# Reading a minibinder's interface, side chain by side chain

A tryptophan on a loop of the target offers its broad ring to a binder, in a site that also includes hydrophobic strand residues and a positively charged stretch. The target is a putative pyridoxamine 5'-phosphate oxidase-related protein from Actinomycetes.

Target sequence: MITAMTVALPETARNLIDNPTYVVLTTINQDGTPQSTPIWVKRDGEDVLFSTVRGRQKTRNMERDARVSICGYDPAQPYSYFTVEGTVDLRDDEGDLISELSFKYANEPWTADGPDVVRVVCRLTPTHVISR

The starting minibinder, 67 residues long: SEEEERMRALHQDFLRSREERARASGADPGDDSLSASELAKALVIMNYMPKNKAFYREVKASLAFFS

Structure prediction before any mutation:
């Protein structure tokens, strides 16, 4: 089986994702090269949620190829880290995930979006996890 | 503080690098790519940001790719 099985998040990954840990998202460019950017995350059960905007390169990448990875570490203990690989599902945000994330990381709502921004909820379903 | 001064210098280096790449690559409004050097700088800056709310408010827009 390739990518048909989902996996539970181990304790290290669960703990880091449940705290305001900055996470690096890697998506796949059209030419197969990686694109890596920092993101805010939160957990929903065994899935990982993050926010993006329609039109960004990372969003176009995920629309074309749903395979992604995220990597996070504890800045105070950098050998305590996780890597989660999986597939992402993208849906227009009917709520306010970006403000939920902004409250988690910065204790304030997100107010910086322009009027034409279309927010997208990205749901990462893990299929492979490495943690220490 | 000495740490804050280092972070402001790092942020300026990050901004200069971003501006130079934007000028060289043309106008793609969706381009949120970072070079390896830019990613490393961003991670250092973002791990510092919770320690200094005034700094956070000053720089958060330039790091919009995590929002």
């Amino acid at each position: 089986m390739i990518t048909a099985m989902t996996v539970a998040l181990p304790e290290t990954a669960r703990n880091l994702i449940d705290n305001p840990t900055y996470v690096v998202l890697t998506t796949i460019n059209q030419d197969g090269t990686p694109q890596s950017t920092p993101i805010w995350v939160k957990r929903d059960g065994e899935d990982v949620l993050f926010s993006t905007v329609r039109g960004r390169q990372k969003t176009r990448n995920m629309e074309r190829d749903a395979r992604v990875s995220i990597c996070g570490y504890d800045p105070a203990q950098p050998y305590s880290y996780f890597t989660v690989e999986g597939t992402v599902d993208l849906r227009d945000d009917e709520g306010d995930l970006i403000s939920e994330l902004s409250f988690k990381y910065a204790n304030e709502p997100w107010t910086a979006d322009g009027p034409d921004v279309v927010r997208v909820v990205c749901r990462l379903t893990p299929t492979h996890v490495i943690s220490r | 503080s000495e740490e804050e001064e280092r972070m402001r210098a790092l942020h300026q280096d990050f901004l200069r690098s971003r501006e130079e790449r934007a000028r060289a690559s043309g106008a793609d409004p969706g381009d949120d790519s970072l070079s390896a050097s830019e990613l490393a700088k961003a991670l250092v800056i973002m791990n510092y940001m919770p320690k200094n709310k005034a700094f956070y408010r000053e720089v958060k827009a330039s790091l919009a790719f995590f929002s």

The binder's second helix lies against the target's Tyr22, Val24 and Pro38, and the loop before it meets target Gln57 and Lys58. Its third helix reaches target Glu108, and its tail ends at that tryptophan, Trp110. All structures and binding effects here come from calculation, not experiment.

## The loop and the second helix

What does D32E/S33T do in the binder's loop? It is predicted to diminish binding sharply. Binder Asp32 forms a salt bridge with target Lys58 and hydrogen-bonds to target Gln35 and the Lys58 backbone. The longer glutamate trades these for contacts with target Arg56 and Gln57, while Thr33 still bonds to Gln57. The extra length may misplace the charge, though this variant cannot separate the two changes.

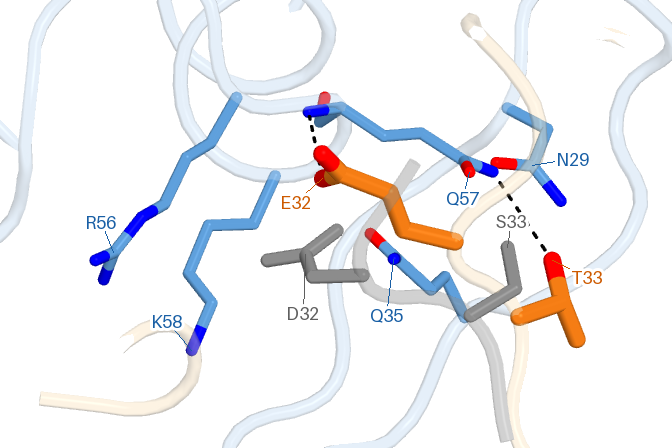
D32E/S33T near target Gln35, Arg56, Gln57 and Lys58, with old side chains gray, new ones orange and target residues blue. Only one of the repeated predictions is pictured each time, with dashes for its possible hydrogen bonds; the text follows the consensus of the predictions, so the two can differ.

How does P50L, in the second helix, fare? A large boost to binding is predicted, making this the best design so far. Proline has no lasting contact with the target, whereas leucine rests against target Pro20 and Tyr22. Covering those rings probably helps, and removing proline may also steady the helix.

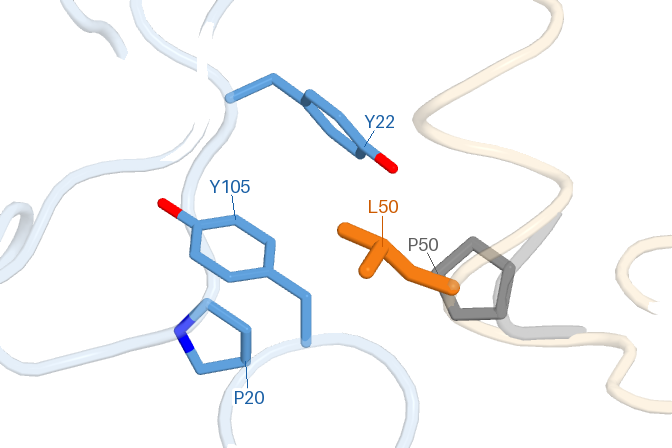
P50L beside target Pro20, Tyr22 and Tyr105.

With Leu50 in place, what comes of D32Y in the loop? Predicted binding diminishes greatly. Tyrosine leans on target Arg56 but gives up the aspartate's hydrogen bonds and its salt bridge to target Lys58. Taken with the glutamate variant, this suggests that the position needs both negative charge and a short reach.

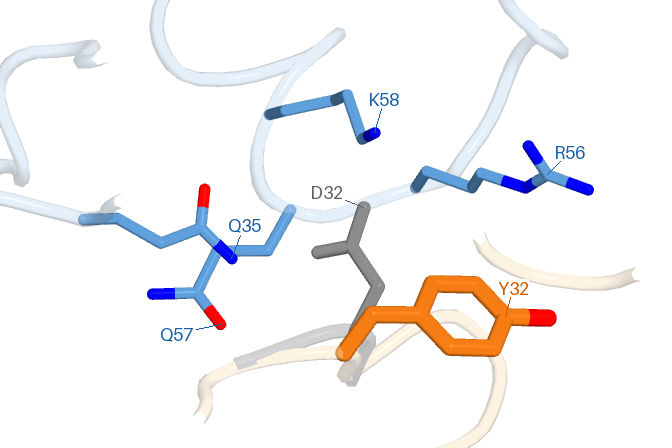
D32Y among target Gln35, Arg56, Gln57 and Lys58.

## The helices and the tail

What happens with K53M in the third helix? Binding is predicted to stay about the same, so lysine remains. Its hydrogen bond to the backbone of target Ala106 gives way to methionine's nonpolar contact with that residue, apparently an even trade.

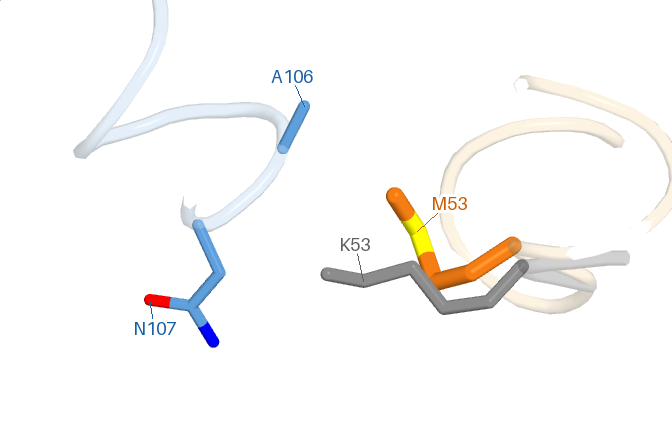
K53M next to target Ala106 and Asn107.

And S33H/S67W, which alters loop and tail together? The pair is predicted to diminish binding. Binder His33, like serine, only grazes target Gln35 and Gln57. Trp67 keeps the serine's contacts and adds target Tyr22, Ile39 and Trp40, so touching more of the target is no guarantee of a gain. The ring may be too bulky, but either change could be responsible.

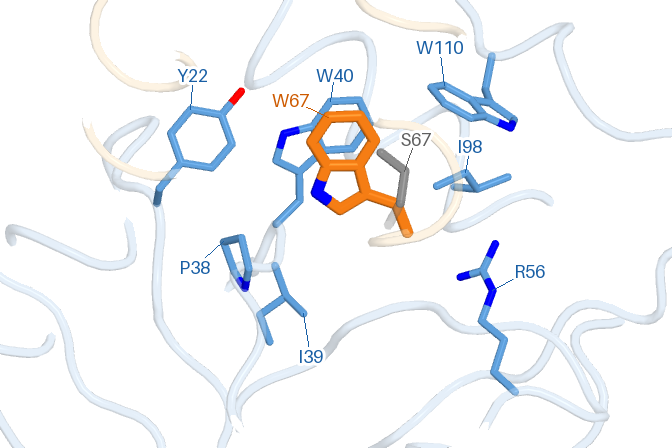
S67W with target Tyr22, Ile39, Trp40 and Trp110.

Where does Y56V, in the third helix, lead? It is predicted to diminish binding steeply. Binder Tyr56 lies against target Ala106 and Glu108 and hydrogen-bonds to the latter, while valine scarcely reaches either. Lost contact need not be the whole explanation: valine branches close to the backbone, which may unsettle a helix.

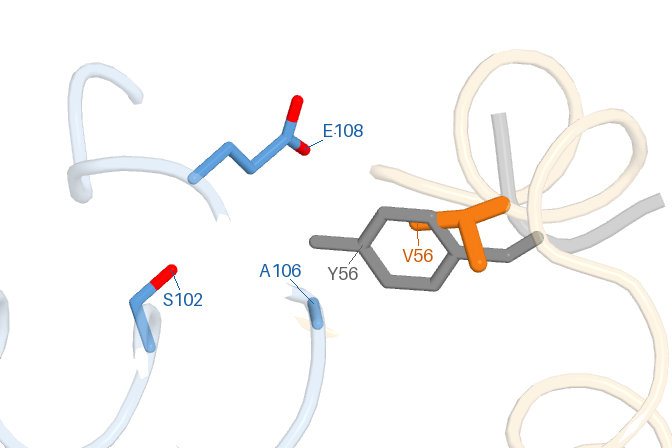
Y56V facing target Ser102, Ala106 and Glu108.

What about N47M in the second helix? The prediction is for greatly diminished binding. Asparagine and methionine both sit against target Pro75, and elsewhere binder Leu39 loses touch with target Pro38. These modest differences do not readily explain so large an effect.

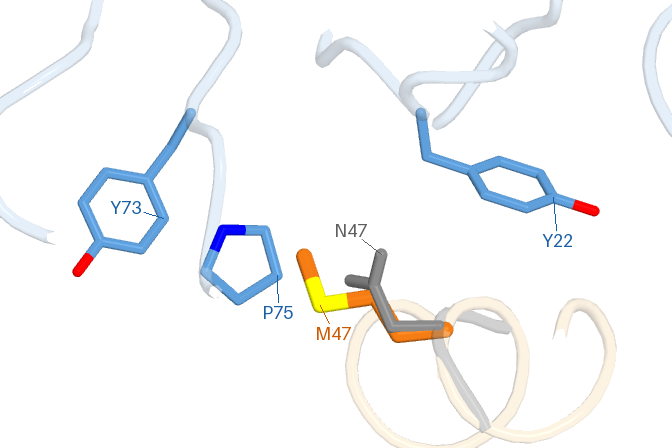
N47M near target Tyr22, Tyr73 and Pro75.

How does the same helix respond to L50A? This change is predicted to diminish binding, and leucine stays. Alanine is too short to keep hold of target Pro20 and Tyr22. Since alanine suits helices well, the result suggests that leucine contributes through its own packing, beyond simply replacing proline.

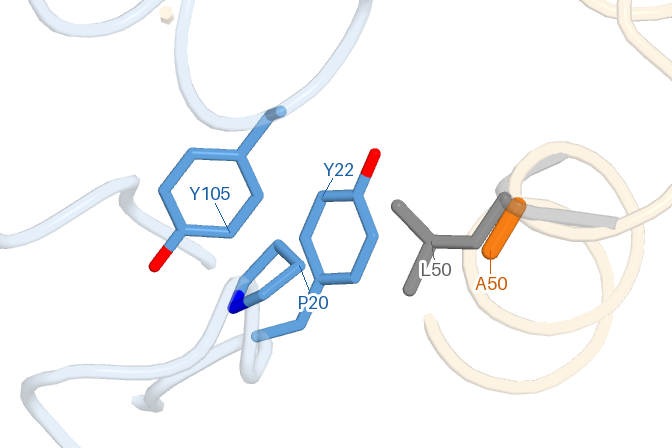
L50A beside target Pro20, Tyr22 and Tyr105.

What follows from L63F/S67L, in the third helix and tail? Together they are predicted to boost binding, and both join the best design so far. Neither leucine nor phenylalanine at binder position 63 holds a steady target contact. Leu67 keeps the backbone hydrogen bonds to target Arg56 and Arg119 and the contact with Trp110, and it adds target Ile39 and Trp40. Leucine plausibly suits this hydrophobic patch, but the credit belongs to the pair.

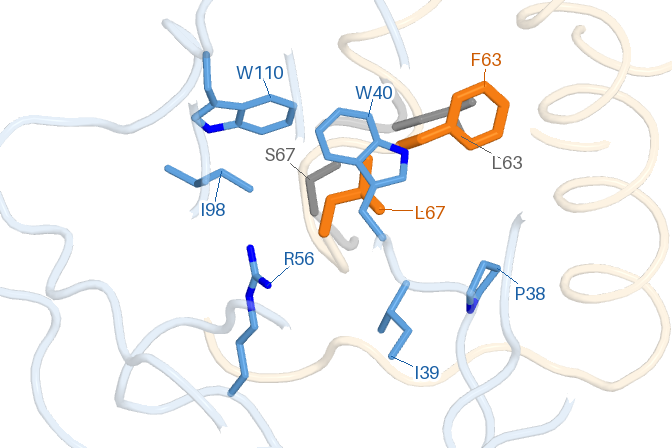
L63F/S67L, with target Ile39, Trp40, Arg56 and Trp110.

On that new background, what does A64F do in the tail? Predicted binding holds about level, and alanine is kept. Phenylalanine preserves the backbone bond to target Arg56 and the contact with Trp110, and also reaches target Ala112. Binder Leu50 meanwhile loses target Pro20, perhaps offsetting the addition.

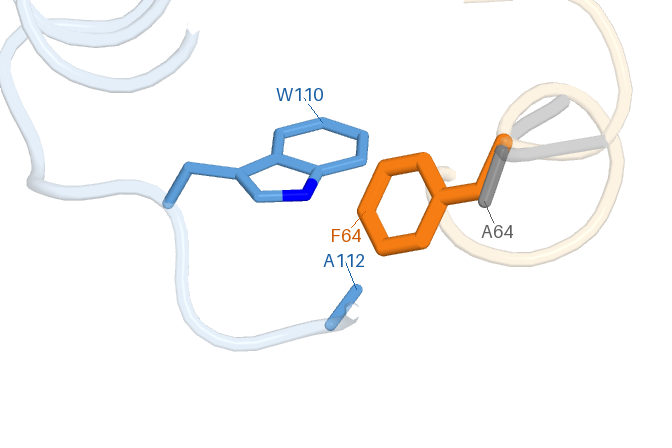
A64F alongside target Trp110 and Ala112.

## Around the target's Arg56 and Gln57

What does the loop change S33T do alone? It leaves predicted binding essentially unchanged and is not adopted. Serine and threonine both merely brush target Gln35 and Gln57. Although the background now differs, this points to D32E as the likelier cause of the earlier pair's loss.

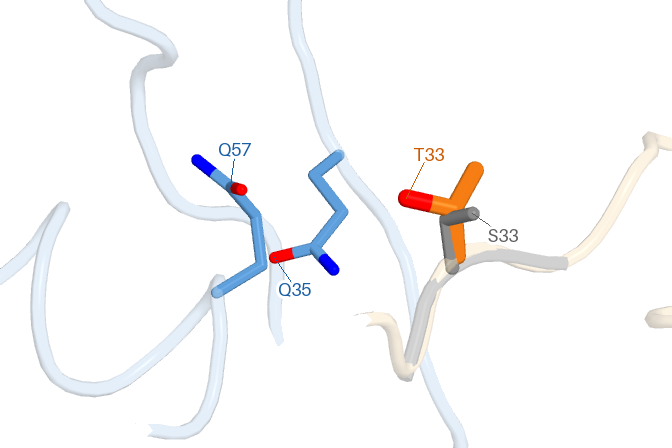
S33T near target Gln35 and Gln57.

And with a third-helix change added, as S33T/R57N? Little difference in binding is expected, so neither is carried forward. Both binder positions stay at the fringe, 33 near target Gln35 and Gln57, and 57 near target Glu108. Binder Lys53 gains a salt bridge to Glu108 without evident benefit.

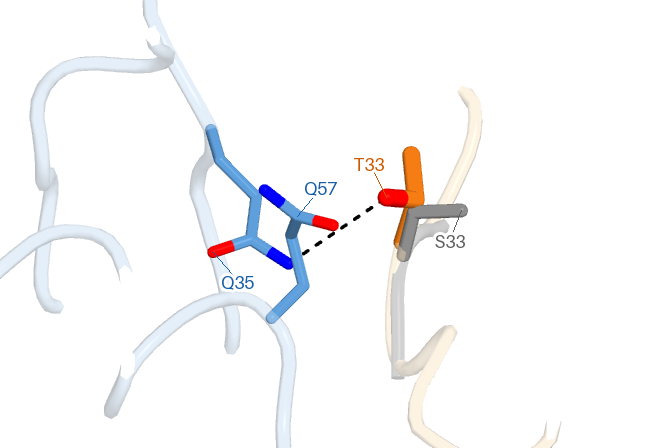
The S33T change of this pair, with target Gln35 and Gln57.

How does the loop take G30D? Modelled binding hardly moves, and glycine stays. Aspartate adds a contact with target Gly55 and retains the hydrogen bond to target Gln57. That bond joins backbone to backbone, which may be why it survives a new side chain.

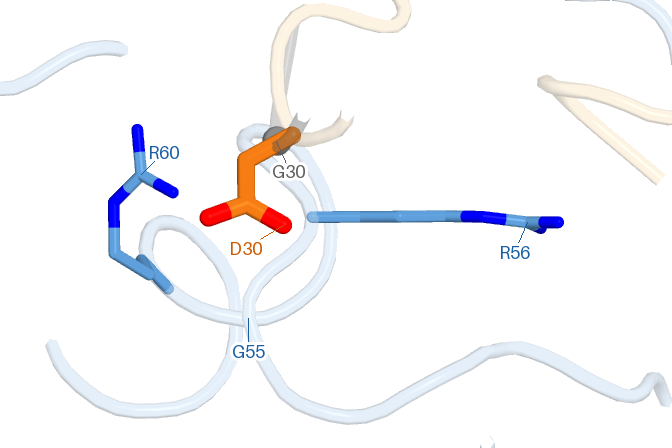
G30D by target Gly55, Arg56 and Arg60.

What is the effect of F65P in the tail? The variant is predicted to bind about as well and is set aside. Proline keeps the backbone hydrogen bond to target Arg56, suggesting that the main chain matters more here than the phenylalanine ring.

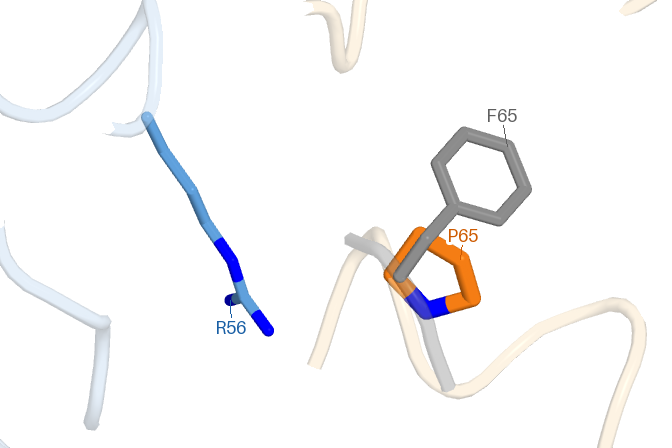
F65P next to target Arg56.

## Across the helices and loop

What does D13E do in the first helix? It is predicted neither to boost nor to diminish binding appreciably, and aspartate remains. Neither acid has a lasting target contact, so the extra length probably has little to act on.

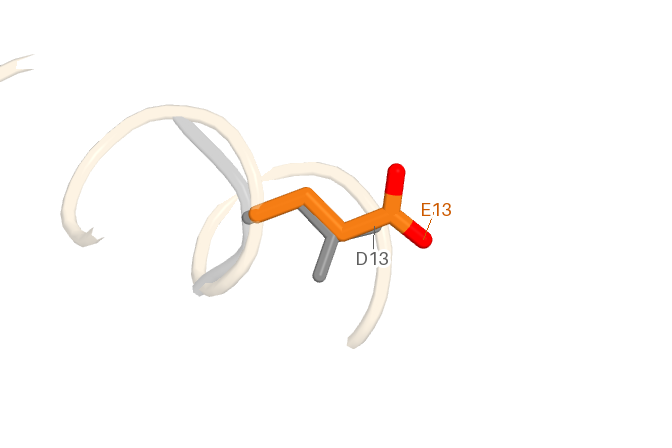
D13E, with no target residue close enough to be drawn.

How does S33T/Y56A fare, in the loop and third helix? Binding is predicted to remain much the same, and the pair is not kept. Binder Thr33 hydrogen-bonds to target Gln57, while Ala56 loses the tyrosine's contacts with target Ala106 and Glu108. The ring is therefore dispensable in this setting. Valine's earlier penalty may reflect its poorer fit to a helix, although Thr33 or the intervening L63F/S67L could be compensating here.

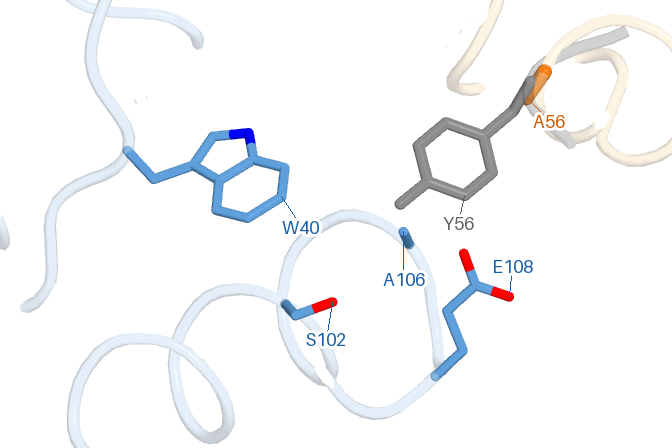
Y56A with target Trp40, Ser102, Ala106 and Glu108.

What comes of I45V in the second helix? Computed binding is about the same, so isoleucine stays. Neither side chain steadily engages the target, which probably explains why trimming a carbon matters little.

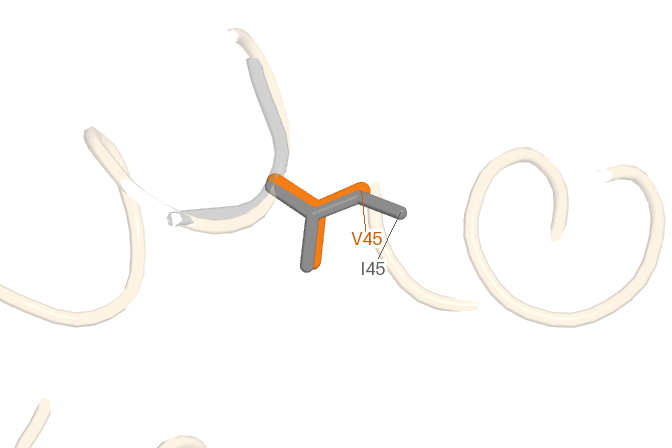
I45V, with no target residue near enough to appear.

## What the target wants

The best design overall carries P50L/L63F/S67L, which together are predicted to boost binding greatly over the start, and its interface is modelled with confidence.

Final sequence: SEEEERMRALHQDFLRSREERARASGADPGDDSLSASELAKALVIMNYMLKNKAFYREVKASFAFFL

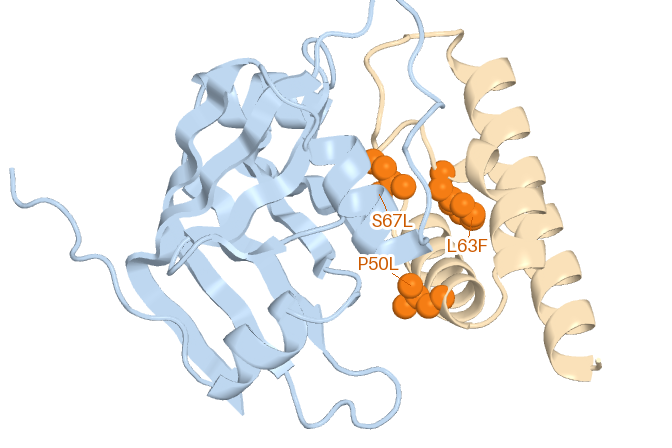
The whole final complex, with the target pale blue, the binder pale orange and the side chains changed by P50L/L63F/S67L as orange spheres.

The predictions favor a hydrophobic face with precisely placed polar groups beside it. Binder Leu34, Leu39, Leu43 and Met46 cover the target surface around Val24, Thr37 and Pro38, though no variant tests them. Leucine at binder position 50 extends that face over target Pro20, Tyr22 and Tyr105, and it is the clearest single gain. In the loop, position 32 favors a short, negatively charged aspartate for target Gln35 and Lys58.

At the tail, the favored design keeps its backbone bonds to target Arg56 and Arg119 and sets Leu67 against target Ile39, Trp40 and Trp110, a benefit seen only together with Phe63. The third helix adds polar links, including binder Lys60's salt bridge to target Glu108.

The predictions argue against longer or aromatic side chains at binder position 32, methionine in place of Asn47, proline or alanine at 50, and valine at 56. Tryptophan at 67 is also disfavored, at least alongside His33. Added contacts at positions 30 and 64 bring no clear predicted gain, so where a side chain fits appears to matter more than how much it touches.